# Reading a nanobody interface on SicP

The nanobody covers a mixed surface on the Enterobacterales chaperone SicP: helices bearing hydrophobic, polar and acidic side chains, a strand edge, and neighboring loops.

Target sequence: MSQYIKQQILFLSKQLGIDVFLDDKQQAILLIDGVHPISIRLVDGVWQFHAMICYASDVMDSNGIYKKILSVNISEQEYGGGGLCLDESANAILYILNPTCNDHAEDLYNKLNGFVNRVDAIREMVL

Starting nanobody: EVQLLESGGGEVQPGGSLRLSCAASGFSNSSLYMHWYRQAPGKQREWVSTIRYGGRAYYASSVKGRFTISRDNAKNTLYLQMSSLRAEDTAVYYCAKVKVTVLGEPPITYWGQGTLVTVKP

Backbone model:
Amino acid sequence: MSQYIKQQILFLSKQLGIDVFLDDKQQAILLIDGVHPISIRLVDGVWQFHAMICYASDVMDSNGIYKKILSVNISEQEYGGGGLCLDESANAILYILNPTCNDHAEDLYNKLNGFVNRVDAIREMVL
Amino acid sequence: EVQLLESGGGEVQPGGSLRLSCAASGFSNSSLYMHWYRQAPGKQREWVSTIRYGGRAYYASSVKGRFTISRDNAKNTLYLQMSSLRAEDTAVYYCAKVKVTVLGEPPITYWGQGTLVTVKP
Repeated sequence: MSQYIKQQILFLSKQLGIDVFLDDKQQAILLIDGVHPISIRLVDGVWQFHAMICYASDVMDSNGIYKKILSVNISEQEYGGGGLCLDESANAILYILNPTCNDHAEDLYNKLNGFVNRVDAIREMVL
Repeated sequence: EVQLLESGGGEVQPGGSLRLSCAASGFSNSSLYMHWYRQAPGKQREWVSTIRYGGRAYYASSVKGRFTISRDNAKNTLYLQMSSLRAEDTAVYYCAKVKVTVLGEPPITYWGQGTLVTVKP
């Protein structure tokens, strides 16, 4: 783990008031506002964020939601750079972002704030 | 340690306005979500409004259109502008923040001490 990644995790931990540690999958799962699990992980030394939007089984109109997902993904390429995905093994619709983090200590925290705001906006557009 | 202190409560006539403030201090004051709740005498505490770091706001149906939540991240202060006040808005108003935790740990909610709003008939 590079030194700037360690400093980013330390800054994030300080800002959140918790000790954030990556597990054996290079991942930490944070619970936002008591109800929203958000995954931060290192994939080949680069940060990746995951959020579940919903289980696919909870969707009453699957064709309608998939059309919305495809439409949102067009505008998402212009806006935030993340994407909505179907994870068939988990039967879940996910929002996944590879944030472009610089090597400053605060940037992981700043990108996480933006991601959480975007996840909330995505849920309103799709659900 | 996070501390939340509400102010701005008082007595007001029906149709009047008040602005509540919540001064937040502590190490995790750049909260992703901040909330207003209220508790009328003899009733359960109820959600009023939520604001996110980026300024997006949500309201209970009973206050939508009359209350405006806002935040000043530089001053670490949360506001609630209340207009067109009614008798049923009489309550102690609390600001609140839920601590971010790792998954598997119980959530912790930080509450202020509350500020009383009384709408007189």

Every structure and outcome here is a prediction, with no measured affinity behind it. Residues are numbered sequentially along each chain, not by an antibody scheme. Mutations are always in the binder, and each variant is compared with the parent, the best design so far.

## 1. G54->V and K99->V

Binder G54 in CDR2 grazes target N117, while K99 in CDR3 hydrogen-bonds to the backbone of target G17. What happens when both become valine?

Predicted binding is far worse, with no reliable pose. Valine cannot replace lysine's side-chain bond and may crowd the glycine site, so either mutation could be responsible.

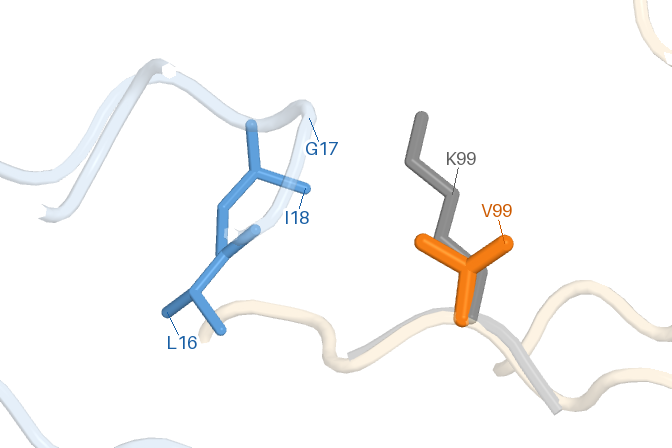
K99->V near target L16, G17 and I18, with the old side chain gray, the new one orange and target residues blue. Each close-up shows one of several predicted models, with close polar atoms joined by dashes; the text counts only contacts that most of the models share.

## 2. K99->Q and V100->M

Next to K99 and its bond to target G17, binder V100 rests against target L16 and I32. How do glutamine and methionine fare?

They are predicted to diminish binding, and the pose is uncertain. Glutamine's shorter reach or methionine's extra length may disturb CDR3.

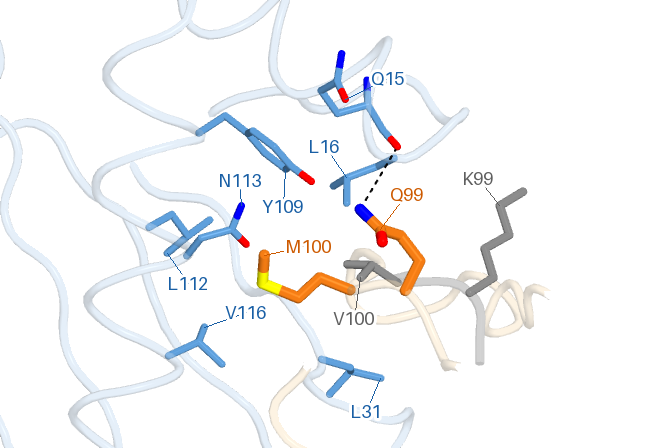
V100->M and K99->Q near target L16, L31 and L112.

## 3. Y33->R

In CDR1, Y33 lies against target I32, D33 and V116 and hydrogen-bonds to target D120. Does arginine suit this partly acidic patch?

The variant is predicted to bind far worse and cannot be placed confidently. Opposite charge apparently does not compensate for the lost tyrosine contacts here.

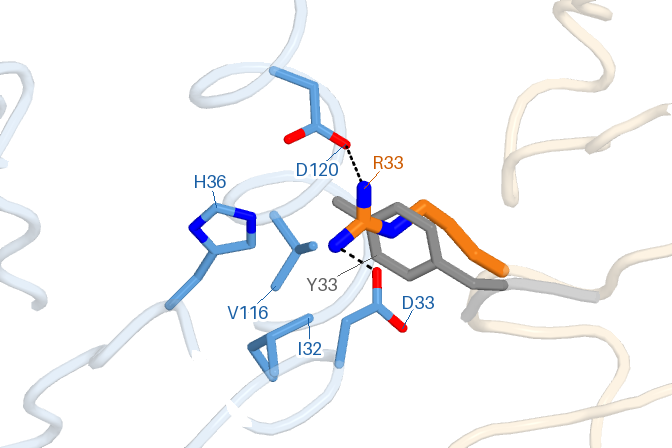
Y33->R beside target I32, D33, V116 and D120.

## 4. Y33->H, V98->H and T101->M

Binder Y33 and V98 both touch target D33, and T101 pairs backbone to backbone with target L31. What follows from replacing all three?

Predicted binding falls sharply, leaving no dependable pose. The histidines may fit poorly around target D33, but their effects cannot be separated from methionine's.

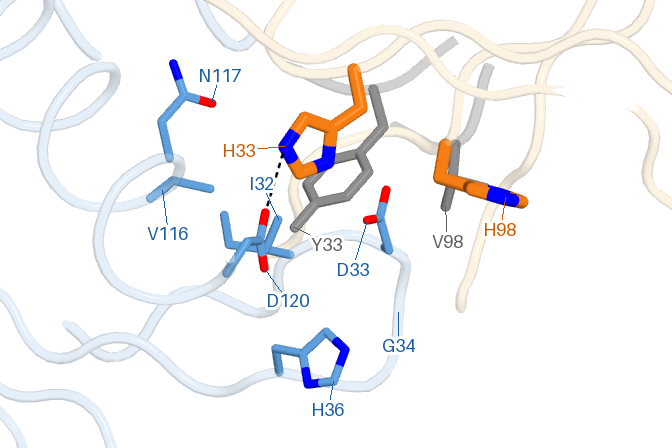
Y33->H and V98->H around target I32, D33 and G34.

## 5. S30->R

Binder S30 in CDR1 touches target Y109 and bonds to it through the backbone. How does a long, charged residue compare?

Arginine is predicted to bind worse. Without a trustworthy pose, a mismatch of size or charge is only a guess.

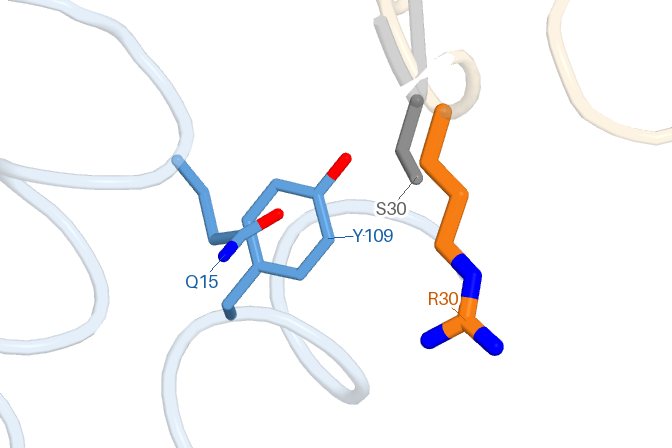
S30->R near target Q15 and Y109.

## 6. Y33->K

What if lysine replaces the binder tyrosine that contacts target I32, D33, V116 and D120?

This mutation is predicted to diminish binding, and the placement is unresolved. As with arginine, a flexible chain probably fails to reproduce the ring's packing in this parent.

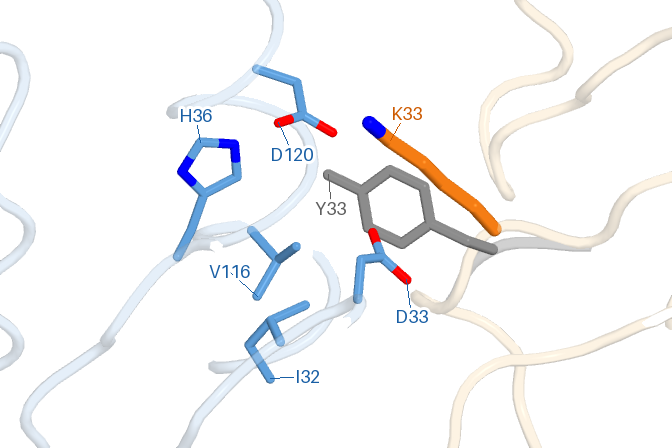
Y33->K beside target I32, D33 and D120.

## 7. H35->N and R52->Y

Binder H35 hydrogen-bonds to target D33, and R52 forms a salt bridge with target D120. What do asparagine and tyrosine do here?

The pair is predicted to bind much worse, with no clear pose. Disturbing contacts to two acids at once may be the cause.

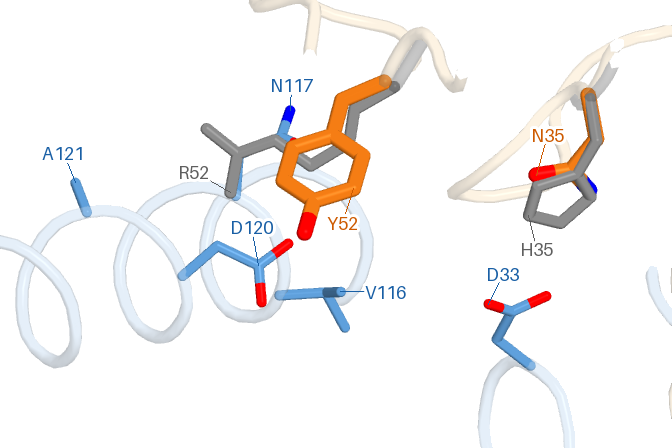
R52->Y and H35->N near target D33 and D120, with the variant laid onto the parent's pose.

## 8. R56->Q, Y58->L and T101->R

Target E124 takes a salt bridge from binder R56 and a hydrogen bond from binder Y58, while T101 pairs with target L31. How does this triple mutation fare?

It is predicted to diminish binding greatly, and no convincing pose emerges. Losing both bonds to target E124 is plausible as a cause, though the new arginine may contribute.

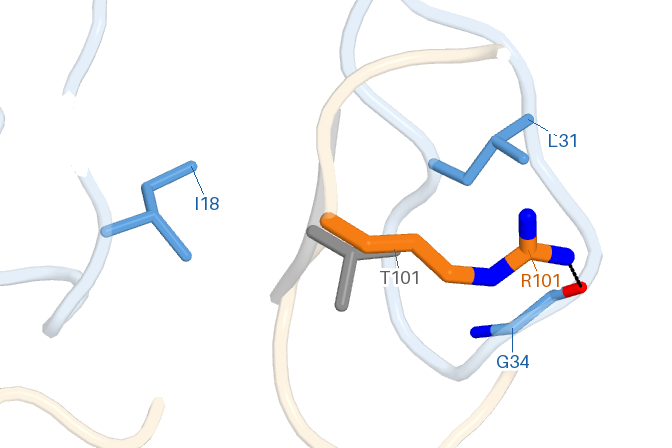
T101->R near target I18, L31 and G34.

## 9. Y33->R and R52->W

Binder Y33 and R52 both engage target D120. What if the aromatic and positive side chains trade places?

The variant is predicted to bind worse. Its pose is uncertain, but the result suggests that these two sites are not interchangeable.

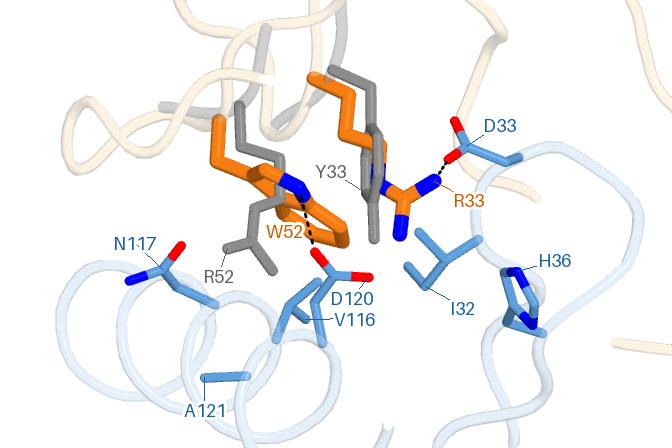
Y33->R and R52->W near target D33, V116 and D120.

## 10. L103->M

In CDR3, L103 leans on target I29 and pairs with its backbone. Does methionine change anything?

Predicted binding is essentially unchanged, so the starting design remains the parent. Methionine keeps both contacts and also reaches target L31 and P37. Backbone pairing may matter more here than extra packing.

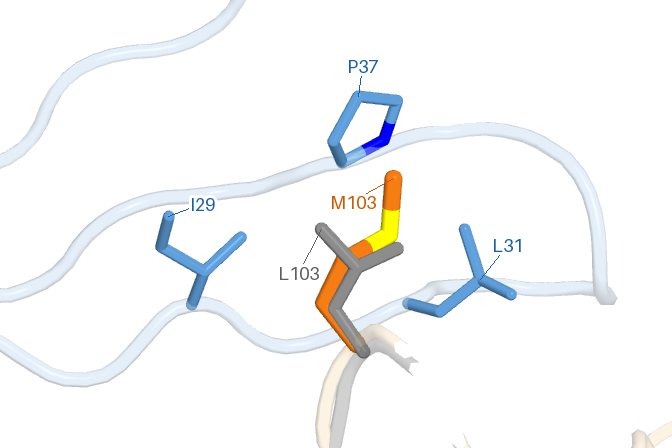
L103->M beside target I29, L31 and P37.

## 11. Y33->K, Y53->R and V102->N

Binder Y33 contacts target I32, D33, V116 and D120. Binder Y53 only brushes target N117, and V102 skims target I18, D19, I29 and L30. What do three more polar residues bring?

Together they are predicted to boost binding, and this variant becomes the parent. Binder K33 touches target D33 and forms a backbone hydrogen bond with it, R53 contacts and hydrogen-bonds to target N117, and N102 bonds to the backbone of target D19. Binder H35 loses its bond to target D33.

Because Y33->K alone is unfavorable, the gain probably depends on one or both accompanying mutations, each of which turns a marginal contact into a hydrogen bond.

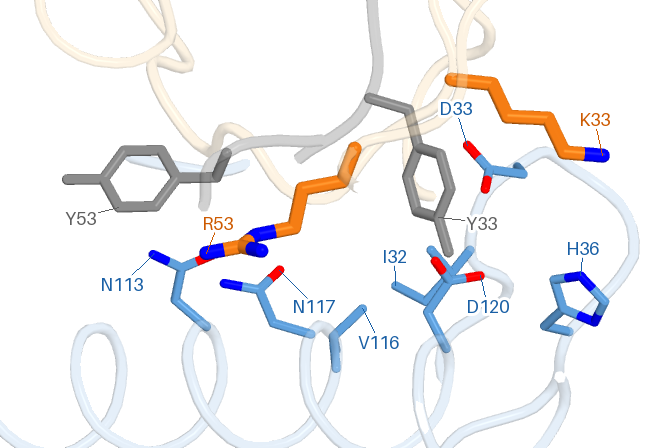
Y33->K and Y53->R near target D33, N113 and N117.

## 12. N29->T, K99->N and V100->M

Binder N29 has a backbone hydrogen bond with target Y109, K99 bonds to target G17, and V100 touches target L16 and I32. How does the new parent respond to changing them?

The variant is predicted to bind worse. Binder T29 loses the bond, N99 switches to the backbone of target L16, and M100 meets target L16, L30 and I38 but leaves I32. Binder S31 and L32 gain bonds to target D33, apparently too little to offset the rearrangement.

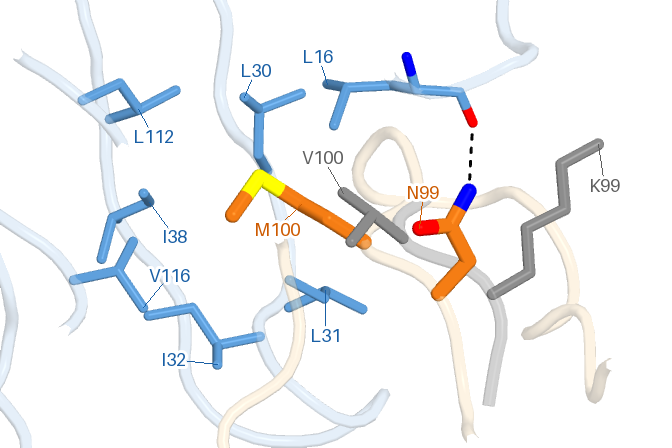
V100->M and K99->N near target L16, L30, I32 and I38.

## 13. F27->T, R56->K and T101->K

Binder F27 lightly touches target Q15 and Y109, R56 bridges to target E124, and T101 pairs with target L31. What is the effect of a threonine and two lysines?

Predicted binding drops steeply, with no reliable pose. Every variant replacing T101 fares badly, perhaps because branched threonine favors a strand shape, but none tests that position alone.

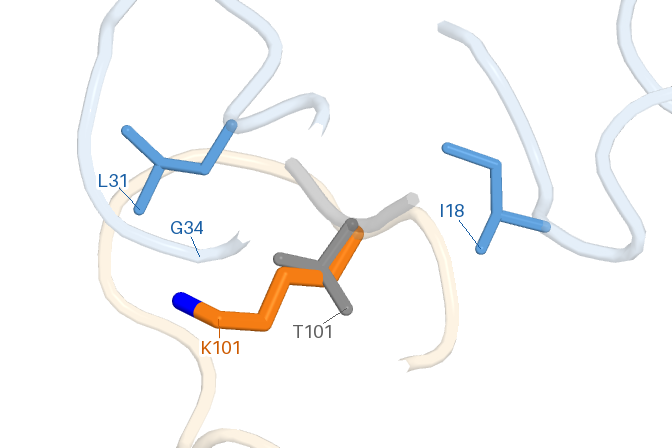
T101->K near target I18, L31 and G34.

## 14. S30->I

In this parent, binder S30 only grazes target N113 and N117. What does a branched hydrophobic residue do there?

Isoleucine is predicted to boost binding and is carried forward. It nestles among target L16, Y109, L112, N113 and V116. Elsewhere, binder L32 gains a backbone bond with target D33, R52 a salt bridge with target E124, and R53 a hydrogen bond to target N113.

Isoleucine likely fills a largely nonpolar hollow between helices, for which serine is too small and arginine, tried in the starting design, too polar.

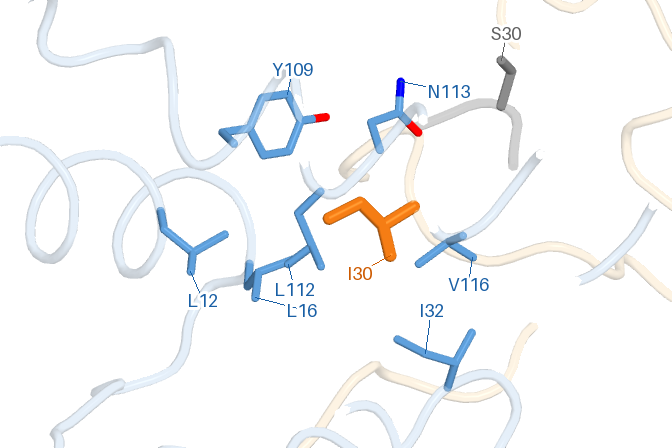
S30->I among target L16, Y109, L112 and V116, with the old binder laid onto the new pose.

## 15. R56->H

Binder R56 lies against target E124 and forms a salt bridge with it. How does histidine compare?

Predicted binding holds level, and the parent keeps arginine. Histidine still touches target E124 without the bridge, binder R52 now packs there too, and R53 loses its packing against target N117. Binder R52 may cushion the loss of charge.

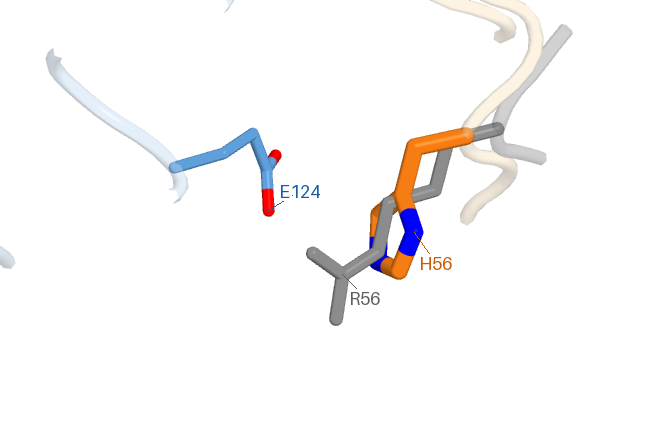
R56->H beside target E124.

## 16. L32->N

Binder L32 contacts target I32, V116 and D120 and has a backbone bond with target D33. What if it becomes polar?

The variant is predicted to bind about equally well and is not retained. Asparagine preserves the backbone bond and the contact with target D120, suggesting that leucine's hydrophobic packing is dispensable in this parent.

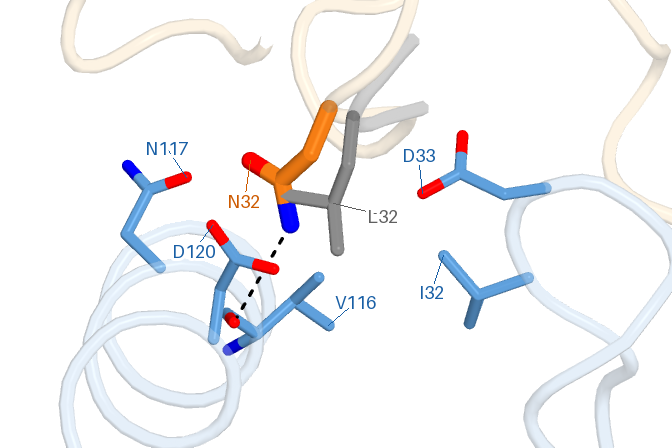
L32->N near target I32, D33, V116 and D120.

## 17. V100->D

Binder V100 sits against target L16 and I32. How does an acid behave in its place?

Aspartate is predicted to diminish binding. It keeps those contacts and bonds to the backbone of target D33, while binder R52 and L103 add packing on target D120 and L31, respectively. However, its charge lies among hydrophobic groups and near that of target D33, so desolvation and repulsion probably outweigh the gains.

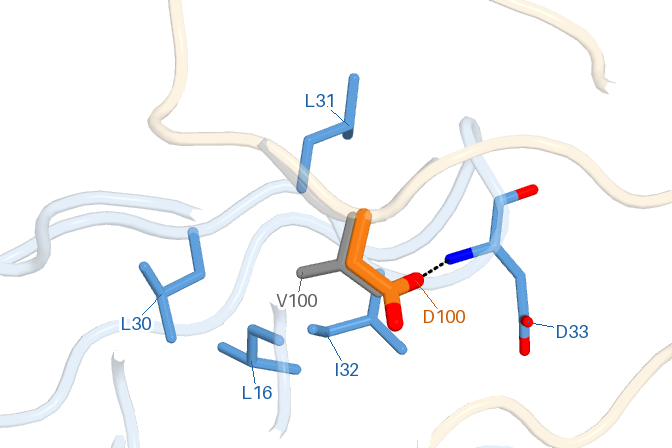
V100->D near target L16, I32 and D33.

## 18. L32->Q and R52->Y

Binder L32 touches target I32, V116 and D120, while R52 bridges to target D120 and E124. What comes of glutamine and tyrosine together?

The pair is predicted to bind better and becomes the parent. Binder Q32 keeps the backbone bond with target D33, touches target V116 and adds a hydrogen bond to target N117. Binder Y52 makes only glancing contact with target H36 and D120, but R56 picks up the bridge to target D120. Binder R53 loses its packing against target N117.

Glutamine may reach a partner that asparagine cannot, while R56 covers for the missing arginine. Neither mutation is tested alone, so neither earns sole credit.

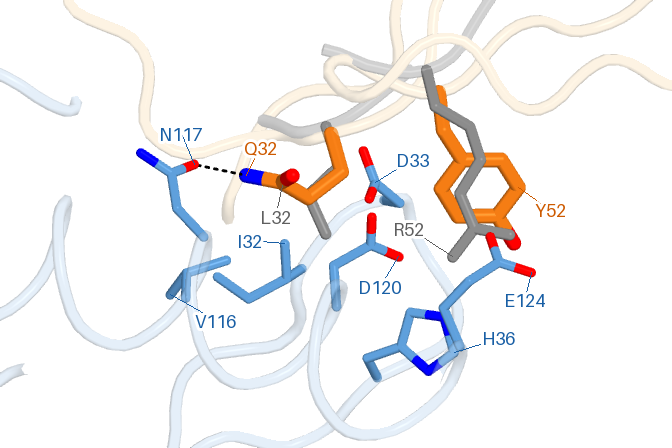
L32->Q and R52->Y near target D33, N117, D120 and E124.

## The resulting design

Variant 18 is the best overall and is predicted to bind far better than the start. It carries S30->I, L32->Q, Y33->K, R52->Y, Y53->R and V102->N.

Final sequence: EVQLLESGGGEVQPGGSLRLSCAASGFSNISQKMHWYRQAPGKQREWVSTIYRGGRAYYASSVKGRFTISRDNAKNTLYLQMSSLRAEDTAVYYCAKVKVTNLGEPPITYWGQGTLVTVKP

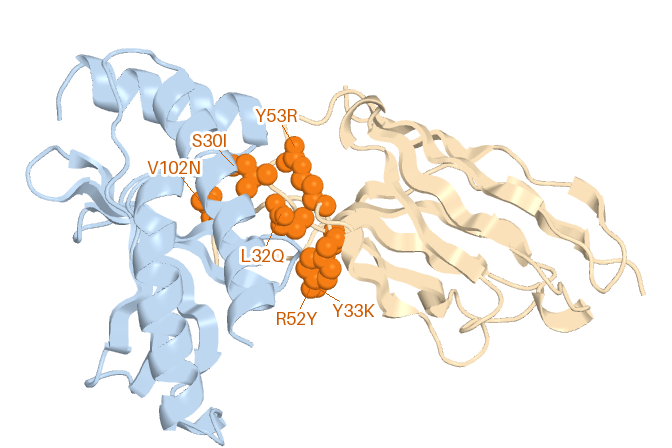
The final complex, with SicP pale blue, the binder pale orange and side chains that differ from the start as orange spheres.

## What SicP wants from a binder

The predictions favor branched hydrophobic residues at the center: binder I30 against target Y109, L112 and V116, and binder V100 against target L16 and I32. In CDR3, T101 and L103 pair with the target's strand, with methionine tolerated at 103, while K99 and N102 bond to the target's loop backbone.

Around this center, they favor polar partners. Binder Q32 and R53 reach target N117 and N113, binder K33 and V98 meet target D33, and binder R56 bridges target D120 and E124. Lysine at 33 is favored only in combination.

The predictions argue against an acid at binder position 100 and, in the starting design, against arginine at 30 or a lone swap of Y33 for a positive residue. They also suggest keeping binder K99 and T101, though that evidence comes only from combined mutations.